# Study guide: a nanobody against a DUF3572 domain-containing protein

The target is a DUF3572 domain-containing protein from Rhodobacterales; the sequence shown may be only one domain of it. The site is mostly helical. Its greasy residues include L12, L15, L25, I36, I39, F40 and F48, with polar S19, N16 and S43 among them and acidic E5 and E8 at one edge.

Target: MKNKEYAEVKALEALNWLSKNPDRLADFLHLNGASISDIFERSKDPEFLVFIIEYCLSSDEIAIECSYALSIKPEELMEILSLLPGGDSYNWT

The binder is a nanobody, which meets the target mainly through three loops, CDR1, CDR2 and CDR3. Residues are numbered sequentially along each chain.

Starting binder: QVQLVESGGGLVQPGGSLRLSCAASGSTSNLILMGWYRQAPGEQRESVASMFSGDLTDYADSVKGRFTISRDNAKNTVALQMNSLKPEDTAVYYCHALFITTRSLEDYWGQGTQVTVSS

Modelled complex:
């Protein structure tokens, strides 16, 4: 059974993948109107990991790349999002 | 446990150069971001330059073209090459790092190193 802790670990793996892919990271920052230094402040937000997974889900190409790096199926990214703090309630609207 | 140790600060004339270094010790395989902040007396601490593990960099507008952040992946060190220094660059410079631990993001600060630019 996948749980919140599993989802948080996978989302951290996605952040690690993103941090090593400069084109994707730059894209993520641009879409969020953020600088690299904003990451330190945003990382203190308990819903920070939701932003990472939402980015990975923003296109099929990104979802495939991210899920490959995480050794999961792309459809599992939505399951991960639903288990993260704020991901479940955010999806209802 | 991660520790950050800065070095390379000092006194320099306007137009001069300094190179700051920050070494991360301990388990560093999950280091995702390192950067430099500075704080002048009576001012708020401000970001100067940052680098993600994949070499994406960002600079404060006030230092673009003069400062260069670089990394030695083998030694988990990050450096800040500061050229064309100006009196307004005078500050305590702090190394900052963001790590992924088992289940969390943790950040660490160095103790700071003084940079003084004075004629």
């Amino acid at each position: 059974m996948k749980n919140k802790e599993y989802a948080e670990v996978k989302a951290l793996e996605a952040l690690n993948w993103l941090s090593k892919n400069p084109d994707r990271l730059a894209d993520f920052l641009h879409l969020n109107g953020a600088s690299i230094s904003d990451i330190f402040e945003r990382s203190k937000d308990p819903e920070f990991l939701v932003f990472i997974i939402e980015y990975c889900l923003s296109s099929d190409e990104i979802a495939i790349e991210c899920s490959y790096a995480l050794s999961i199926k792309p459809e599992e990214l939505m399951e991960i999002l639903s288990l993260l703090p704020g991901g479940d309630s955010y999806n209802w609207t | 446990q991660v520790q950050l140790v800065e070095s390379g600060g000092g006194l320099v004339q306007p137009g001069g150069s300094l190179r700051l270094s920050c070494a991360a010790s301990g388990s560093t395989s999950n280091l995702i971001l390192m950067g430099w902040y500075r704080q002048a007396p009576g001012e708020q601490r401000e970001s100067v330059a940052s680098m993600f593990s994949g070499d994406l960099t960002d600079y404060a507008d006030s230092v673009k073209g003069r400062f260069t952040i670089s990394r030695d992946n083998a030694k988990n060190t990050v450096a800040l090459q500061m050229n064309s220094l100006k009196p307004e660059d005078t500050a305590v410079y702090y190394c900052h790092a963001l790590f992924i631990t088992t289940r969390s993001l943790e950040d660490y600060w160095g103790q700071g190193t003084q940079v003084t630019v004075s004629s």

At the start, F52 and L56 in CDR2 and L98, I100 and L105 in CDR3 cover greasy target surface. R103 pairs its charge with target E5, and S53 and G54 hydrogen-bond to target S19. Every structure here is a computer model, and every outcome is a judgement drawn from such models, not a laboratory measurement. Each step mutates the best design so far, which changes only when a variant is predicted to be better.

1. Q: What is the expected binding outcome of G54N plus L105K, relative to the best design so far?
A: Likely much impaired, so the starting design stays. G54 (CDR2) makes a backbone hydrogen bond with target S19, and L105 (CDR3) sits against target L12, L15, S43 and F48. The model finds no reliable placement for the double mutant, so its new contacts can't be read. A charged lysine probably suits L105's greasy surroundings poorly, but the two mutations can't be separated.

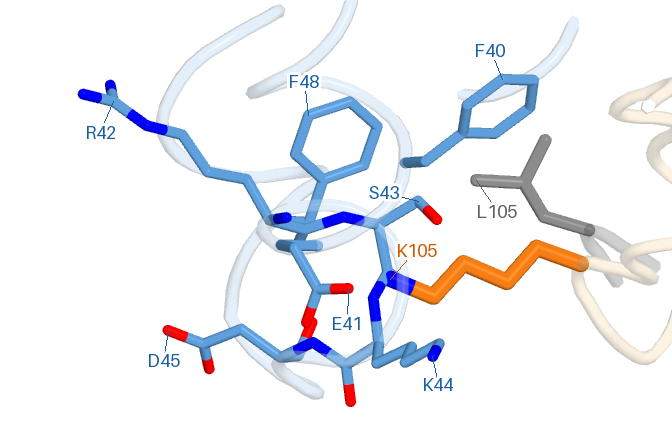
Close-up of L105K laid onto the earlier design's pose, with the old side chain gray, the new one orange and target residues F40, E41, R42, S43, K44, D45 and F48 blue. Only one of the repeated predictions is pictured each time, with dashes for its possible hydrogen bonds; the text counts only contacts that most of the models share.

2. Q: Would you expect L56K plus L105F to destabilise the binder–target complex?
A: Yes, the complex is predicted to be strongly destabilised, and the starting design stays. L56 (CDR2) rests on target P22, L25, A26 and I36, while L105 has the neighbours described in step 1. Again no dependable pose emerges. Lysine at 56 would put a charge among mostly greasy residues, a plausible reason, though L105F may share the blame.

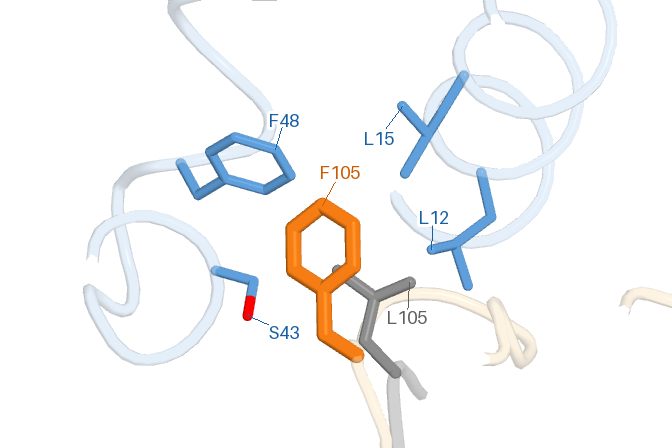
Close-up of L105F laid onto the earlier design's pose, with target residues L12, L15, S43 and F48.

3. Q: I'm worried that D58R plus H96N might wreck binding. Should I be?
A: Yes, binding is predicted to worsen, and the starting design stays. D58 (CDR2) hydrogen-bonds through its side chain to the backbone of target I36; R58 instead forms a salt bridge with target E41 and touches F40. H96 (CDR3) touches F40, but N96 has no lasting contact. The binder also shifts, with some contacts gained and others lost. The new salt bridge apparently doesn't repay what is given up.

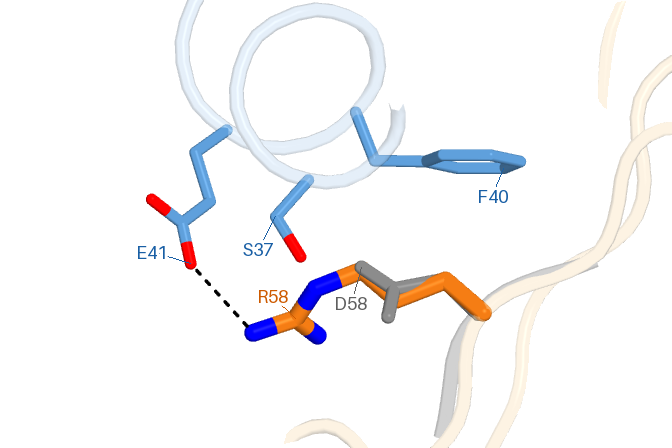
Close-up of D58R, with the old binder laid onto the new pose and target residues S37, F40 and E41.

4. Q: True or false: with L56Y plus L105F, the binder is no longer expected to bind the target as well as the best design so far.
A: True; it is predicted to bind less well, and the starting design stays. Y56 keeps target P22, L25 and A26 but loses I36. F105 keeps all of L105's neighbours, and framework residue Y37 lets go of target F40. Tyrosine's bulk and polar hydroxyl may fit this greasy patch less neatly than leucine, but L105F could also contribute.

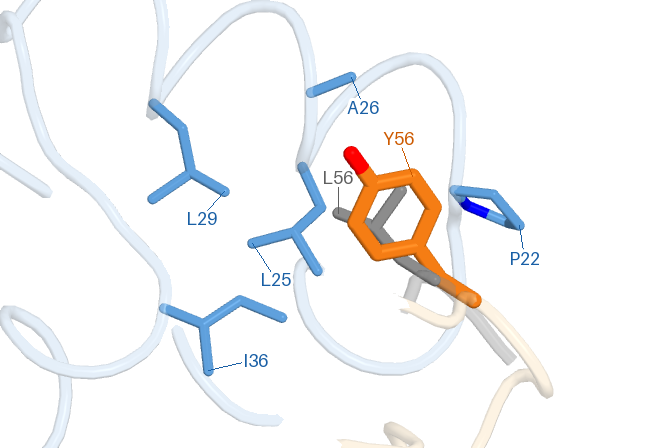
Close-up of L56Y, with target residues P22, L25, A26, L29 and I36.

5. Q: Does the I32H plus L98Y variant show enhanced predicted affinity over the best design so far?
A: No, it is expected to be greatly diminished, and the starting design stays. I32 (CDR1) lies on target L15 and S19; L98 (CDR3) lies on F40 and S43. The variant has no trustworthy pose. Both replacements are more polar than the residues they displace, which may hurt, but the pair doesn't show which matters more.

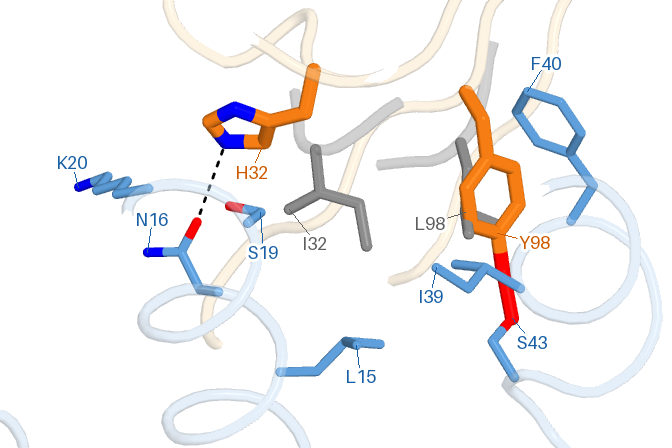
Close-up of L98Y and I32H, with target residues L15, N16, S19, K20, I39, F40 and S43.

6. Q: What is the expected binding outcome of L98N plus S104I, relative to the best design so far?
A: Likely much impaired, so the starting design stays. L98 covers target F40 and S43, whereas S104, also in CDR3, only grazes L12. The model can't place this variant reliably either. Polar asparagine is a poor substitute for leucine beside F40, a likely part of the problem, though S104I is not cleared.

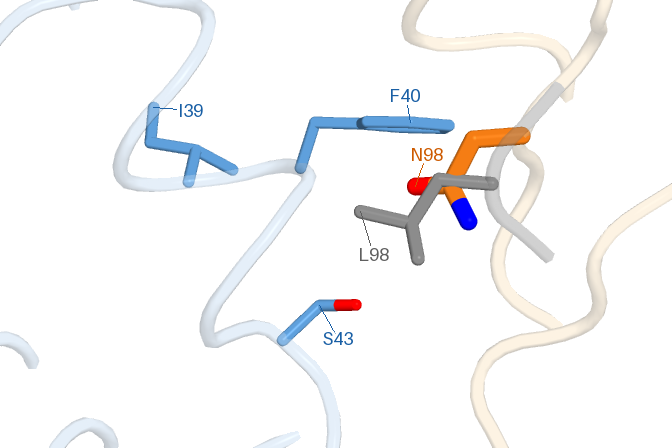
Close-up of L98N, with target residues I39, F40 and S43.

7. Q: Would you expect F52L plus L98I to destabilise the binder–target complex?
A: Yes, it is predicted to be destabilised, and the starting design stays. F52 (CDR2) touches target S19, L25, I36 and I39; L52 loses S19. I98 keeps F40 but loses S43. Nearby, the S53 side chain and G54 backbone both lose hydrogen bonds with S19. Those losses offer a plausible explanation, but can't be assigned to one mutation.

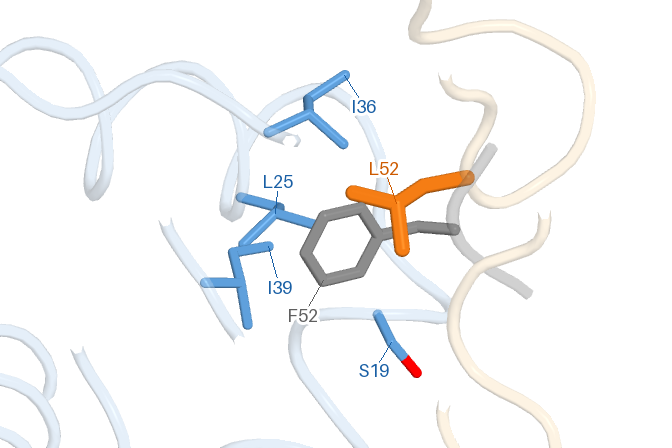
Close-up of F52L, with target residues S19, L25, I36 and I39.

8. Q: I'm worried that S53T might wreck binding. Should I be?
A: No, it seems to leave predicted binding about the same; with no gain, the starting design stays. S53 (CDR2) hydrogen-bonds to both the side chain and the backbone of target S19. T53 gives up those bonds and merely brushes S19 and K20. The contacts alone would suggest a loss, so they don't explain the neutral result.

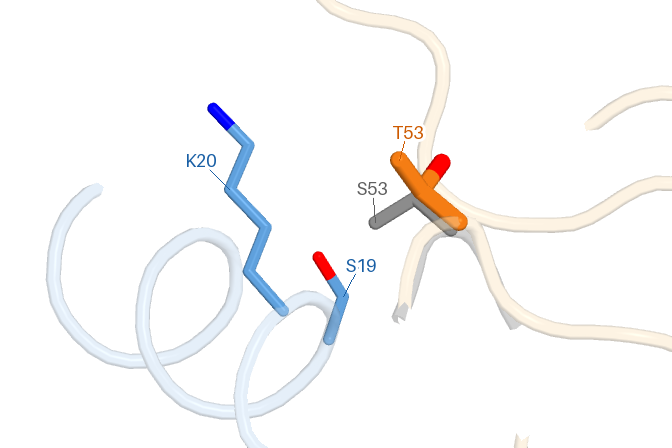
Close-up of S53T, with target residues S19 and K20.

9. Q: True or false: with L98V, the binder is no longer expected to bind the target as well as the best design so far.
A: True; it is predicted to bind less well, and the starting design stays. V98 still meets target F40 but loses S43. L105 gains F40, while Y37 loses it and R103 touches E5 less closely. Valine is greasy but smaller than leucine, so it probably fills this spot less well. Here the mutation stands alone, so the decline follows from L98V.

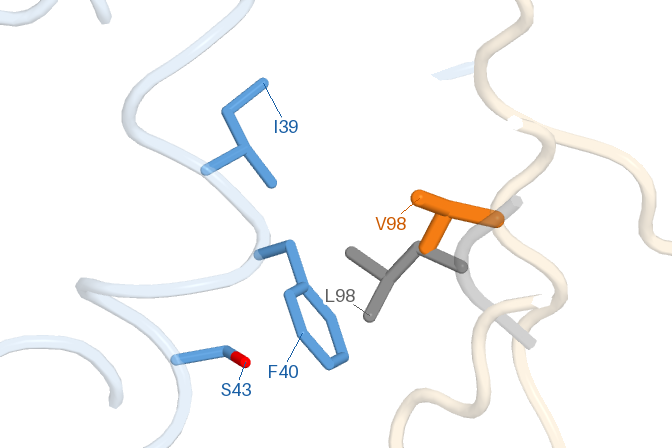
Close-up of L98V, with target residues I39, F40 and S43.

10. Q: Does the S53T plus D107E variant show enhanced predicted affinity over the best design so far?
A: Yes, enhanced; this variant becomes the best design so far. T53 now rests on target K20, without S53's hydrogen bonds to S19. D107, near the end of CDR3, has no lasting contact, but the longer E107 reaches F40. Since S53T alone was predicted neutral, the gain seems to need D107E, by itself or in combination. Y37 and H96 lose F40, and S50 loses I36, so the contact changes are mixed.

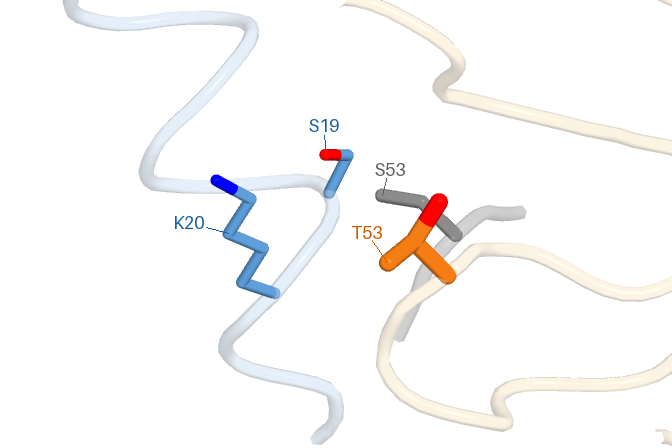
Close-up of S53T, with target residues S19 and K20.

11. Q: What is the expected binding outcome of F52W plus L105R, relative to the best design so far?
A: Likely much impaired, so the step 10 design stays. The binder shifts. W52 trades target L25 and I36 for L15, N16 and F40, keeping S19 and I39. R105 leaves L15 and S43 for L12 and K44. The G54 backbone bond to S19 disappears. Placing arginine near K44, another positive charge, is probably unfavourable, but the large tryptophan may matter too.

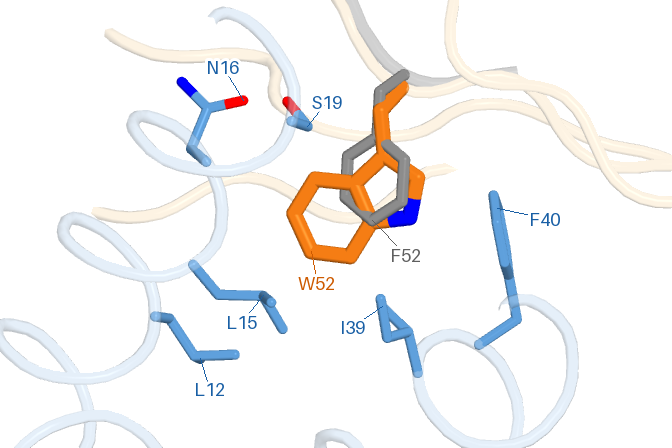
Close-up of F52W, with the old binder laid onto the new pose and target residues L12, L15, N16, S19, I39 and F40.

12. Q: Would you expect I100Y to destabilise the binder–target complex?
A: Yes, strongly, according to the prediction, and the step 10 design stays. I100 (CDR3) nestles against target L12, L15 and N16. Y100 keeps L12 but swaps the others for E13. Contacts elsewhere also loosen: I32 loses L15, L33 loses I36 and L56 loses P22. Tyrosine is probably too large and too polar for the space isoleucine occupies.

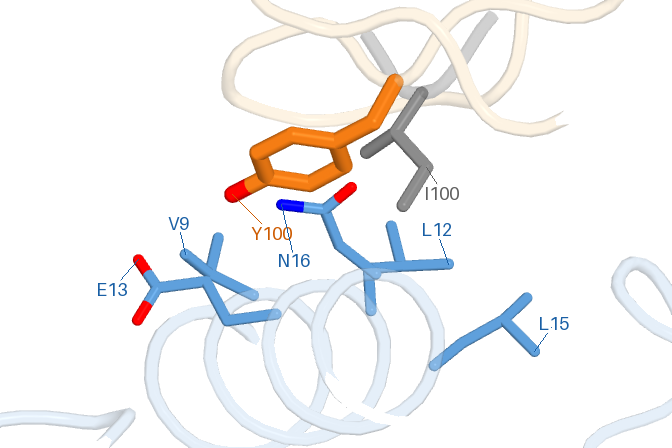
Close-up of I100Y, with target residues V9, L12, E13, L15 and N16.

13. Q: I'm worried that S50D plus T102L might wreck binding. Should I be?
A: No, it seems to leave predicted binding about the same, and the step 10 design stays. S50 (CDR2) only grazes target I36, while D50 makes fuller contact. T102 (CDR3) grazes V9 and L12; L102 grazes V9 alone. R103 gains V9, but I100 loses L15. These small gains and losses may roughly cancel.

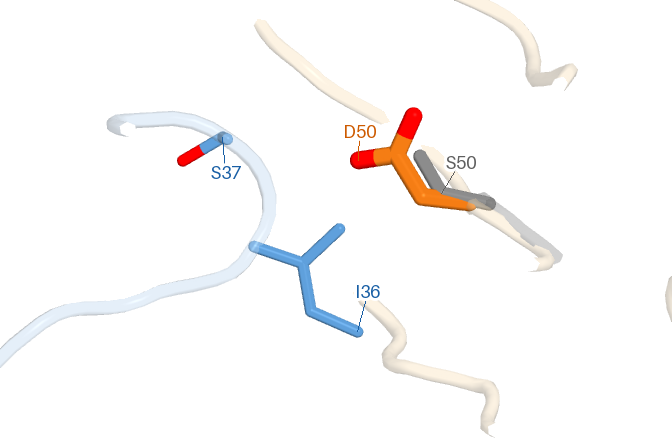
Close-up of S50D, with target residues I36 and S37.

14. Q: True or false: with F52Y plus D58I, the binder is no longer expected to bind the target as well as the best design so far.
A: True; it is predicted to bind far less well, and the step 10 design stays. F52 covers target S19, L25, I36 and I39, and D58 rests on I36. The variant has no reliable pose, so its replacement contacts are unknown. Tyrosine adds a polar group in a largely greasy area, while isoleucine removes D58's charge and hydrogen-bonding ability; either could contribute.

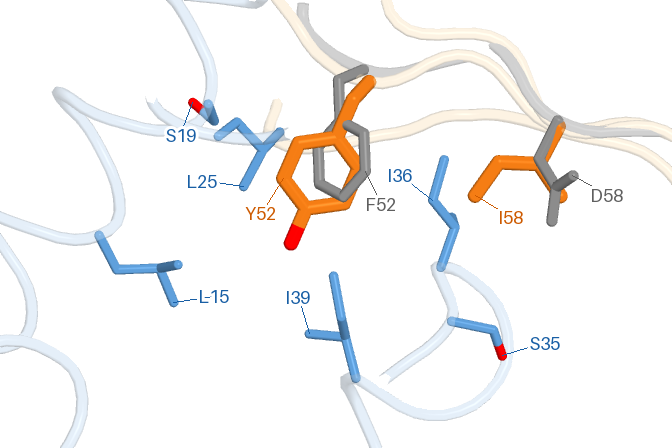
Close-up of F52Y and D58I laid onto the earlier design's pose, with target residues L15, S19, L25, S35, I36 and I39.

15. Q: Does the S50N plus S104Y variant show enhanced predicted affinity over the best design so far?
A: Yes, enhanced; this variant becomes the best design so far. N50 rests more fully on target I36 than S50 did. Y104 still only grazes L12, as S104 did, while L105 gains F40. Asparagine's larger side chain probably helps it reach I36, but the two mutations came together, so neither can claim the gain.

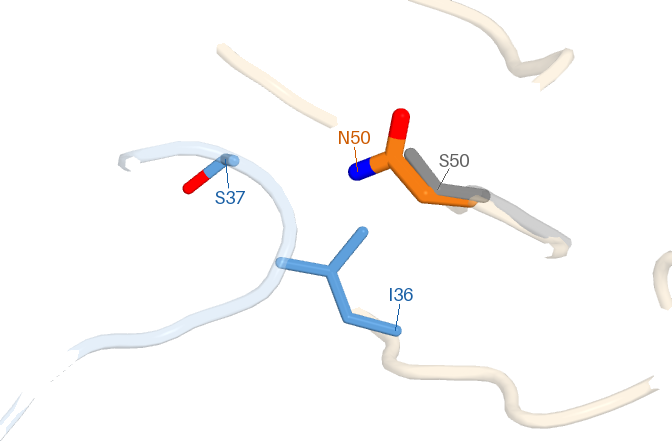
Close-up of S50N, with target residues I36 and S37.

16. Q: What is the expected binding outcome of F52A, relative to the best design so far?
A: Likely much improved, so this variant becomes the best design so far. The small A52 only skims target S19, L25 and I36, and loses I39. Meanwhile N50 gains S37, and D58 gains a hydrogen bond to S35. Removing the bulky ring may let these neighbours settle closer, though the contacts don't fully account for so large a gain.

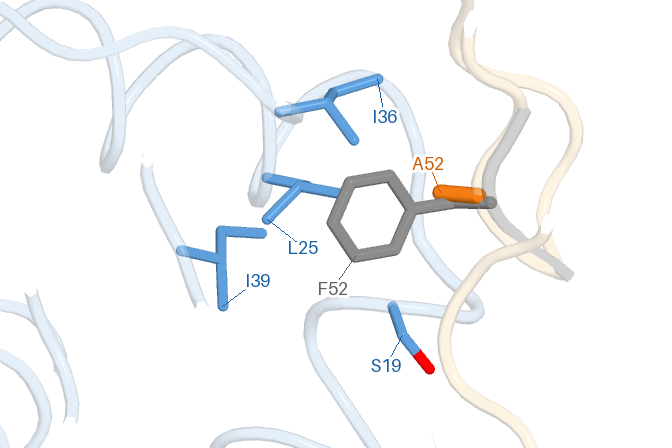
Close-up of F52A, with target residues S19, L25, I36 and I39.

The step 16 design is the overall best, predicted to bind far better than the start. It carries S50N, F52A, S53T, S104Y and D107E.

Final binder: QVQLVESGGGLVQPGGSLRLSCAASGSTSNLILMGWYRQAPGEQRESVANMATGDLTDYADSVKGRFTISRDNAKNTVALQMNSLKPEDTAVYYCHALFITTRYLEEYWGQGTQVTVSS

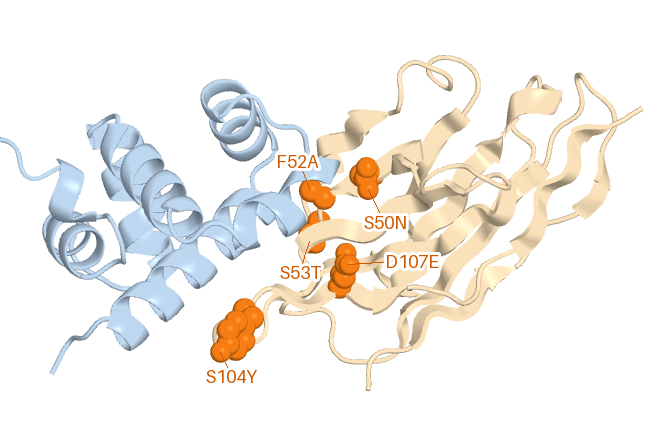
The whole final complex, with the target pale blue, the binder pale orange and the side chains that differ from the start shown as orange spheres.

What does this target want from a binder? The predictions favor medium-sized greasy side chains at the core of the contact. L98 is the best supported: valine alone is predicted to weaken binding, and asparagine, tyrosine and isoleucine do no better in pairs. I100 should also stay, since tyrosine alone is predicted to be far worse. Keeping L56 and L105 is sensible, because every replacement tried there falls behind, though always with a partner mutation. Avoid lysine or arginine at 105 in particular.

Around that core, the predictions favor polar and charged groups with specific partners. D58 bonds to target S35 and I36, and R103 pairs with acidic E5 and E8. Replacing D58 goes badly in both pairs tried. G54 keeps its backbone bond to S19, and its only replacement fails in company. Position 53 accepts threonine. N50 and E107 belong to improved designs, but their separate contributions are unproven.

Position 52 favors small over large. Alanine is predicted to help greatly on its own, whereas leucine, tryptophan and tyrosine appear only in weaker pairs. Alanine was tried only after the other final mutations were in place, so its benefit may depend on them. The broader lesson is that more contact at one position need not mean better predicted binding: what the neighbours can then do counts too.